Designing a minibinder against ribosomal protein bS6

The binder covers a sheet of strands on the small ribosomal subunit protein bS6, where a patch of nonpolar and aromatic side chains lies among charged ones. It is a 64-residue minibinder that meets this surface mainly through its second helix.

Target sequence: MKRIYEVMFIVSPELSEEARNAEVEKVKSWIEEKVGGEIEHWERWGMRKLAYRTHQGYTEGDYAWGIFKAEPDKVNELDGLFRINSQNTFRWQVFRREDLEKAEKNKAKKAEETQEVIVEEPVAADEE

Starting binder sequence: SEELKKEVRRLLLEIIKMGVKEEAKDLYIAYMFGLGNPDFDLKEFVKEMKEAIREMKEEIKANQ

The two are predicted to dock like this:
């Protein structure tokens, strides 16, 4: 059963803009093709100052953010891909968003309940 | 601490509604990468967010 995940990653400021764009597309393809994930949201947050200096000495990085649905077992593969590519995407975090899963379930249940009311005759009219 | 995480998200939404979306992004970056840091104090982070929001509201009021 697919779960909802949030990813944020930072691309090396040493790369050209074109190379950074390619890295972001590469991460997107990992999620879609290797993880089998469904991307719900994808956004570039751009070059921003870091809160602290990395061990590489960077003071800034190019941020990207997304929300996707994926199988939990497949999401573990994403961490390995980031580690192999860590010179280009030098920092990342992936969190499961259980709050969004609960919100989506409640929305689906509410929509389903509305459909049931539509199928049934109105309560006042059905008083028959 | 799930209650504190919900509070962070509520506070971020409040900041976005105030029209300061880029500040919300900067705070969210600090939050997400802070959670991976063992020295990160989520309780203190929430307190600092509340103080920042109060200052933003006072600034908005002062411009009316």
């Amino acid at each position: 059963m697919k779960r909802i995940y949030e990813v944020m990653f930072i691309v090396s400021p040493e790369l050209s803009e074109e190379a950074r764009n390619a890295e972001v597309e590469k991460v997107k393809s990992w999620i879609e093709e290797k993880v089998g994930g469904e991307i719900e949201h994808w956004e570039r947050w751009g070059m921003r100052k870091l809160a602290y200096r990395t061990h590489q000495g960077y003071t800034e990085g190019d941020y990207a953010w997304g929300i996707f649905k994926a199988e939990p077992d497949k999401v573990n593969e994403l961490d390995g891909l980031f580690r192999i590519n860590s010179q280009n995407t030098f920092r990342w975090q992936v969190f499961r968003r259980e709050d969004l899963e609960k919100a989506e379930k409640n929305k689906a249940k509410k929509a389903e309940e509305t459909q049931e009311v539509i199928v049934e005759e109105p309560v006042a009219a059905d008083e028959e | 601490s799930e209650e504190l995480k919900k509070e962070v998200r509520r506070l971020l939404l409040e900041i976005i509604k105030m029209g300061v979306k880029e500040e919300a992004k900067d705070l969210y970056i600090a939050y997400m990468f802070g959670l991976g840091n063992p020295d990160f104090d989520l309780k203190e982070f929430v307190k600092e967010m509340k103080e920042a929001i109060r200052e933003m509201k006072e600034e908005i009021k002062a411009n009316q």

All structures and outcomes here are computed predictions, and none has been confirmed by experiment. Substitutions always refer to the binder, and each trial alters the running best, initially the starting design.

Trial 1. What does K25I/L35D do? In helix 2, Lys25 forms a salt bridge with target Glu43 and rests against target Trp45, while Leu35 lies on target Phe95.

Result: The variant greatly underperforms the start in silico and has no reliable placement on the target. Removing a charge beside Glu43 or adding one beside Phe95 could be responsible.

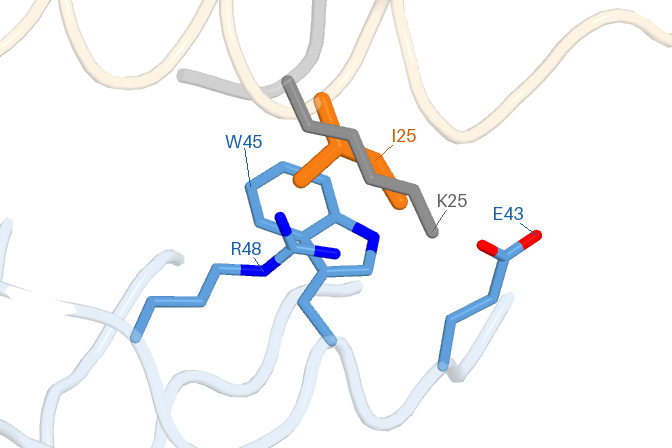
K25I with target Glu43, Trp45 and Arg48, showing the old side chain in gray, the new in orange and target residues in blue. These views use one predicted model apiece and draw its polar contacts as dashes; the text counts only contacts that most of the models share.

Trial 2. How does E22D/F33D/L35Q fare? Glu22 makes a salt bridge and a backbone hydrogen bond with target Arg48. Phe33 nestles among target Met8, Ile10, Arg91, Trp92 and Gln93, and Leu35 meets target Phe95.

Result: It underperforms by a wide margin, and its position is uncertain. Aspartate probably suits the largely nonpolar Phe33 site poorly, though its effect is not isolated.

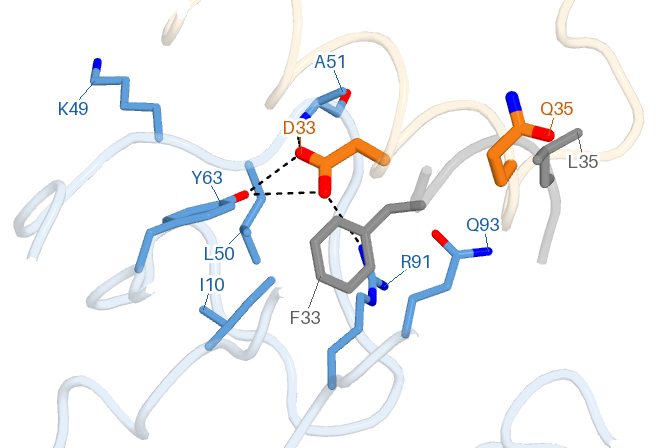
F33D/L35Q with target residues including Ile10, Tyr63, Arg91 and Gln93.

Trial 3. What happens with K25L alone, replacing the lysine beside target Glu43 and Trp45?

Result: This design heavily underperforms in silico, with no dependable docking. As isoleucine in trial 1 also suggests, a branched nonpolar side chain may be a poor substitute for lysine's flexible stem and charged tip.

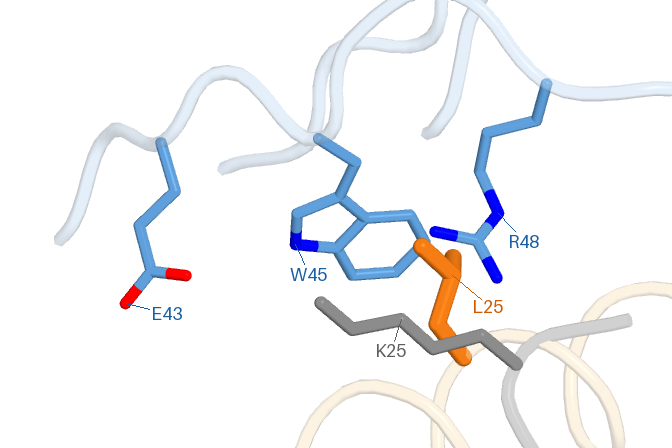
K25L with target Glu43, Trp45 and Arg48.

Trial 4. What comes of K21E/L27F/N37D? Lys21 and Leu27 in helix 2 and Asn37 in a loop have no consistent target contacts.

Result: The variant outperforms the start in silico and becomes the running best. Phe27 rests on target Tyr52, while Glu21 and Asp37 graze target Gln115 and His55, respectively. The binder shifts, bringing Ile29 onto target Leu50 and Lys25 near target Arg48, and Glu22 loses its backbone hydrogen bond. The aromatic pairing plausibly helps, but the substitutions share the credit.

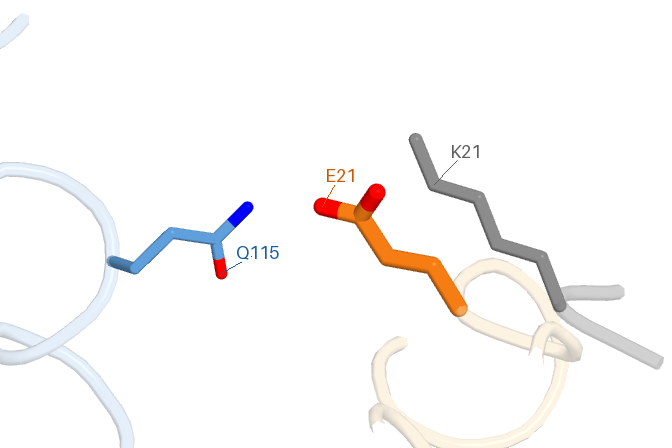
K21E with target Gln115.

Trial 5. How does E2K/R9Y/L13E in helix 1 compare? Glu2 has no regular partner, Arg9 sits near the like charge of target Arg97, and Leu13 touches target Val119.

Result: It roughly matches the running best and is not kept. Tyr9 brushes Arg97, while Lys2 and Glu13 make no lasting contact. As the binder moves, Tyr28 gains a hydrogen bond to Arg97 and Lys25 loses its bridge to target Glu43, changes that may offset each other.

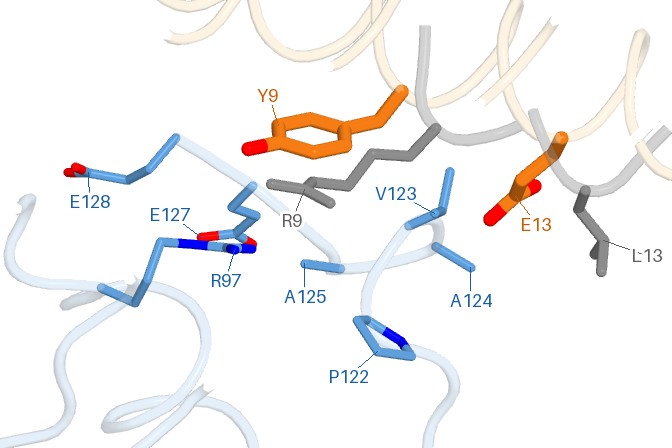
R9Y/L13E with target residues including Arg97, Pro122 and Val123.

Trial 6. What follows from E21D/F27L/D39T? Glu21 grazes target Gln115, Phe27 lies against target Tyr52, and the binder's loop residue Asp39 meets target His55.

Result: The design greatly underperforms in silico. None of the new residues holds a contact. The binder settles differently, with Arg9, Leu13 and Ile16 engaging target Arg97, Leu100 and Trp65, respectively, while Ile29 leaves target Leu50. The gains apparently cannot replace the hold around Tyr52.

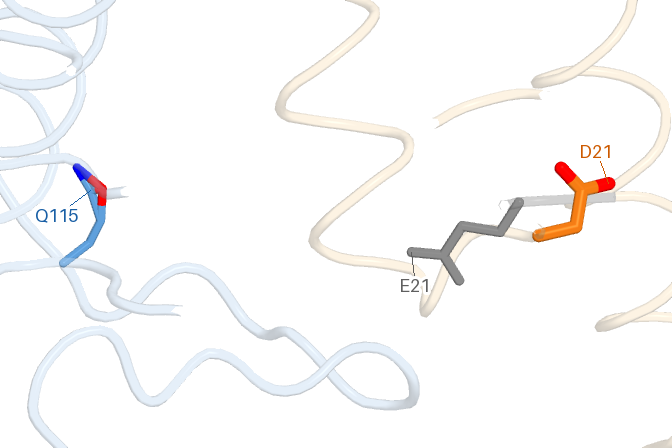
E21D with target Gln115.

Trial 7. What does K25L do in the present running best, where Lys25 contacts target Glu43 and Trp45 but also lies near the positive target Arg48?

Result: It again underperforms severely, leaving no trustworthy arrangement of the complex. Any relief of charge repulsion seems outweighed by the loss of lysine.

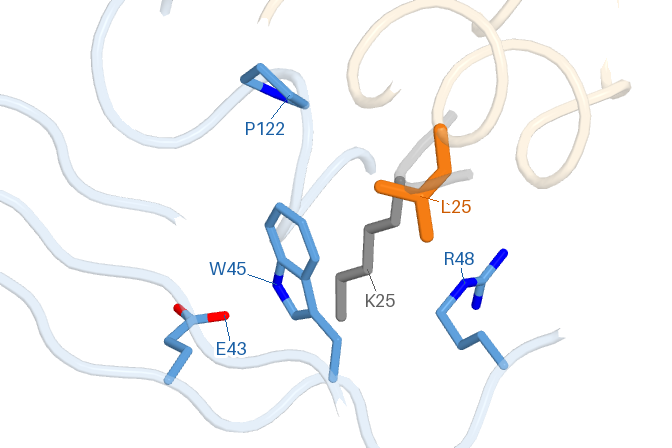
K25L with target Glu43, Trp45, Arg48 and Pro122.

Trial 8. How does R9W/E23Y/A30F fare? Arg9 neighbors target Arg97, and in helix 2, Glu23 skims target Tyr52 while Ala30 sits against it.

Result: In silico it underperforms by a large margin and cannot be placed reliably. The bulky rings may crowd the interface, perhaps where the small alanine fits.

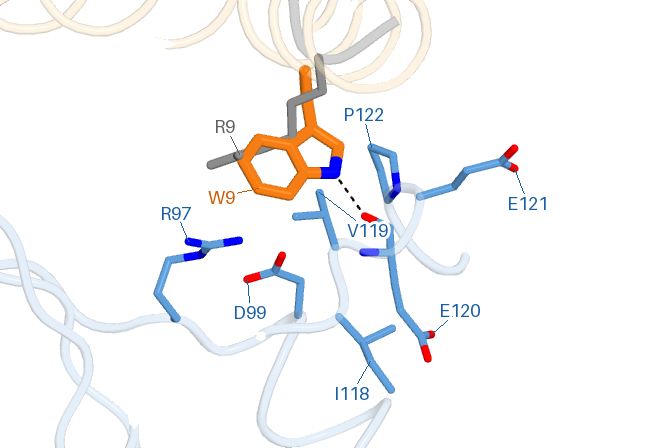
R9W with target residues including Arg97, Asp99 and Val119.

Trial 9. What is the effect of D26M/M32H in helix 2? Asp26 pairs with the charge of target Arg48 and touches target Leu50. Met32 lies across target Glu6, Met8 and Phe95.

Result: The variant greatly underperforms, with its docking unresolved. Losing the salt bridge, or trading flexible methionine for a polar ring, could explain this.

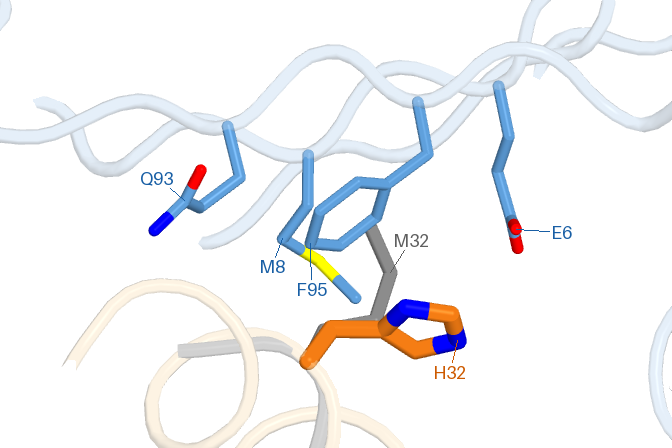
M32H, overlaid on the earlier design's pose, with target Glu6, Met8, Gln93 and Phe95.

Trial 10. What about F33V/L35Q/D37E? Phe33 occupies its site by target Met8 and Ile10, while Leu35 and Asp37 lightly touch target Phe95 and His55, respectively.

Result: It heavily underperforms in silico, and no convincing placement emerges. Valine may be too small to replace the ring, although the other substitutions could contribute.

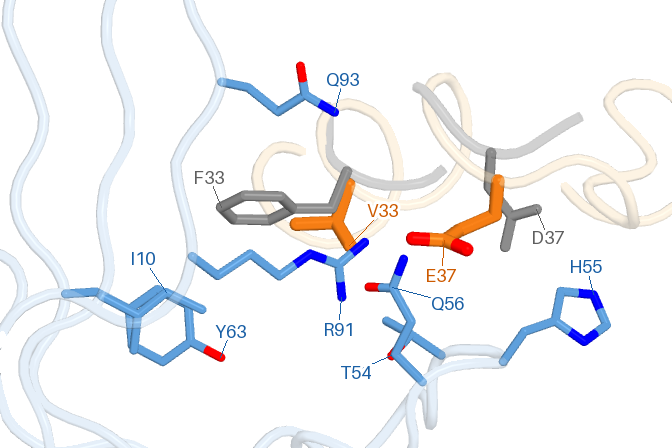
F33V/D37E, overlaid on the earlier design's pose, with target residues including Ile10, His55 and Arg91.

Trial 11. What does F27R do on its own, replacing the ring that rests on target Tyr52?

Result: It underperforms the running best. Arg27 finds no stable partner, and the shifted binder loses the contact between Ile29 and target Leu50. Leucine also fails to hold Tyr52, so an aromatic ring appears to suit this position.

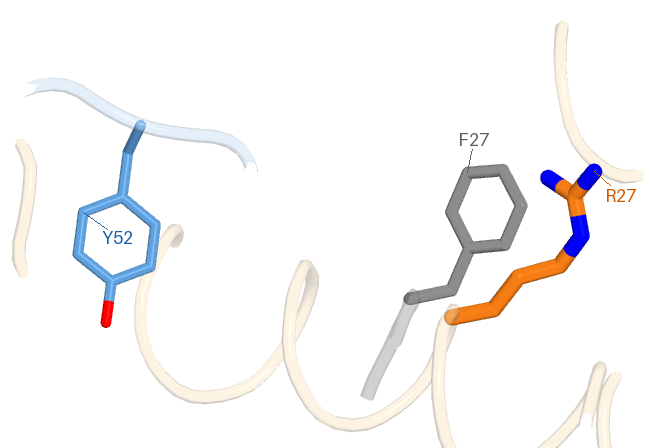
F27R with target Tyr52.

Trial 12. How does E23L/F33M compare? Glu23 skims target Tyr52, and Phe33 touches target Met8, Ile10 and Arg91 through Gln93.

Result: This pair underperforms in silico. Leu23 makes no regular contact. Met33 keeps most of the ring's neighbors and adds a backbone hydrogen bond to Arg91, but loses target Trp92. The binder shifts and Lys25 parts from target Glu43. Methionine may fill the site less completely.

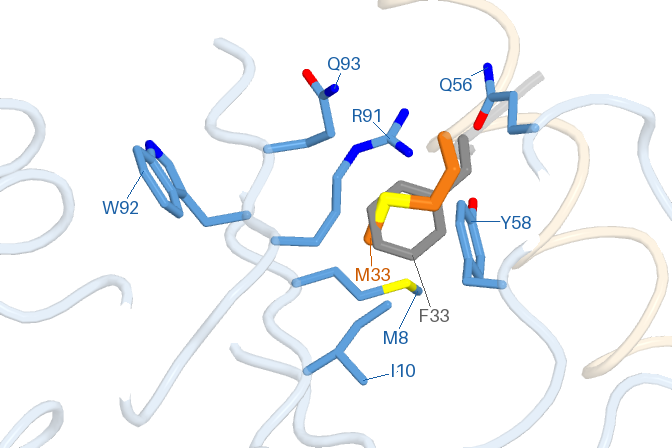
F33M with target residues including Met8, Ile10, Arg91 and Trp92.

Trial 13. What happens with A30R/F33W? Ala30 sits against target Tyr52, and Phe33 against the target's strands around Met8 and Trp92.

Result: The design underperforms by a wide margin. Trp33 retains the old contacts and adds a hydrogen bond and packing with target Tyr63, but Arg30 loses Tyr52, and Ile29 slides from target Leu50 to target Arg48. Either larger side chain may displace the helix.

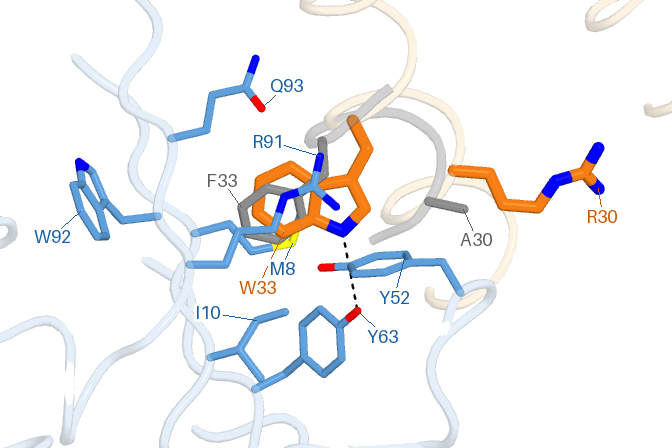
A30R/F33W with target residues including Met8, Tyr52, Tyr63 and Trp92.

Trial 14. What comes of F33M/D39E, with Phe33 in the same site and Asp39 against target His55?

Result: It greatly underperforms in silico. Glu39 keeps His55, while Met33 again loses target Trp92. With a shift, Arg9 gains a salt bridge to target Asp99 and Lys25 loses its own to target Glu43. The contacts do not explain why the drop exceeds that in trial 12.

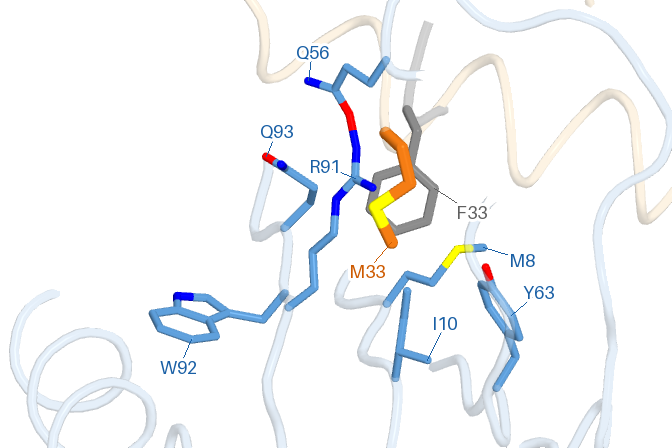
F33M with target residues including Met8, Ile10, Tyr63 and Trp92.

Trial 15. What does L12A do in helix 1, where Leu12 brushes target Ile118 and Val119?

Result: It outperforms the running best in silico and is carried forward. Ala12 has no consistent contact, but the binder shifts so that Arg9 lies against target Arg97 and forms a salt bridge with target Asp99. The smaller side chain may let helix 1 settle more favorably.

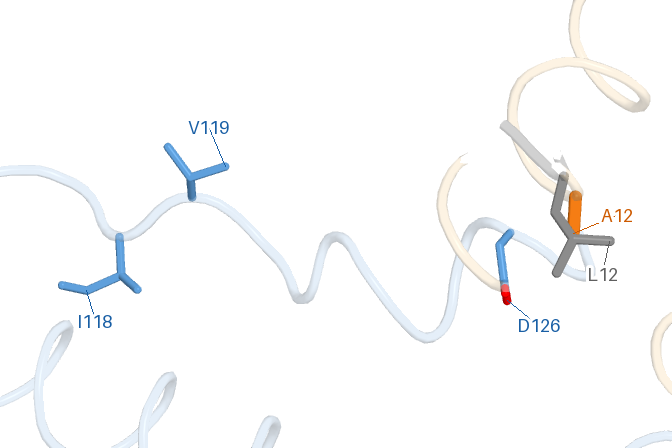
L12A with target Ile118, Val119 and Asp126.

Trial 16. How does R9Y/I29F fare? Arg9 engages target Arg97 and Asp99, while Ile29 in helix 2 fits among target Met8, Trp45, Leu50 and Tyr63.

Result: The variant underperforms severely and lacks a reliable placement. Tyrosine cannot keep the salt bridge, and phenylalanine may overfill the isoleucine's site.

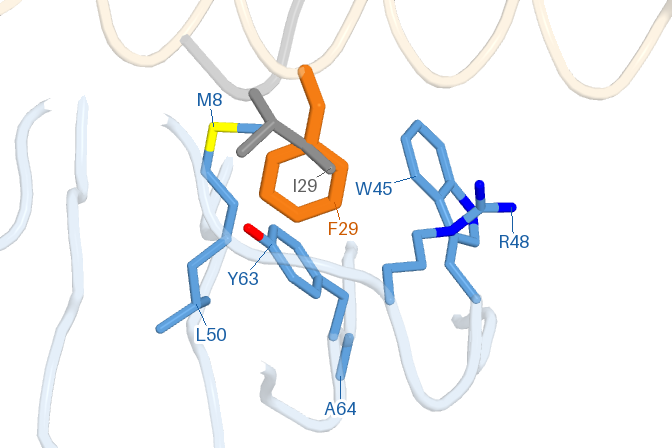
I29F with target residues including Met8, Trp45, Leu50 and Tyr63.

Trial 17. What is the effect of L13M/V20L? Leu13 in helix 1 grazes target Ala125 and Asp126, and Val20, in a binder loop, has no regular target partner.

Result: The pair outperforms in silico and becomes the running best. The binder shifts, but neither new residue holds on to the target, so the contacts leave the gain unexplained.

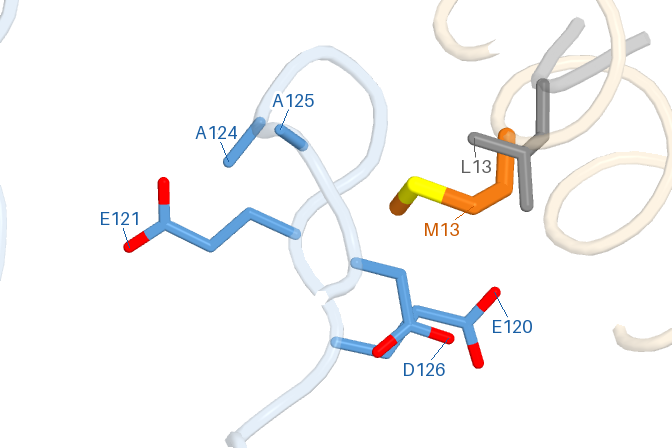
L13M with target residues including Ala124, Ala125 and Asp126.

The best design overall carries L12A/L13M/V20L/K21E/L27F/N37D from trials 4, 15 and 17. It greatly outperforms the start in silico, and its interface is predicted with confidence.

Final binder sequence: SEELKKEVRRLAMEIIKMGLEEEAKDFYIAYMFGLGDPDFDLKEFVKEMKEAIREMKEEIKANQ

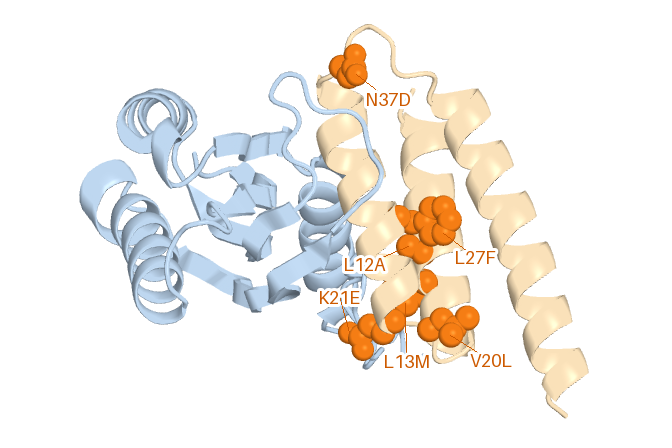
The whole final complex, with the target pale blue, the binder pale orange and side chains that differ from the start as orange spheres.

The predictions favor a nonpolar face on helix 2, with Ile29, Met32 and Phe33 gathered around target Met8, and Leu35 on target Phe95. Every replacement of Phe33 underperforms, though always alongside other substitutions. Phenylalanine is preferred at position 27, where it meets target Tyr52 on introduction, although that pairing is not among the final design's main contacts. A small residue is favored at position 12, and possibly at 30.

Around this core, the favored design sets acidic Glu22 and Asp26 against target Arg48, Tyr28 in a hydrogen bond with target Glu6, and Arg9 against target Asp99. Lys25 is worth keeping beside target Trp45, even though its bridge to target Glu43 is absent from the final model. The predictions argue against leucine at position 25 and arginine at 27 and, less certainly, against adding polar groups or extra bulk to the nonpolar face.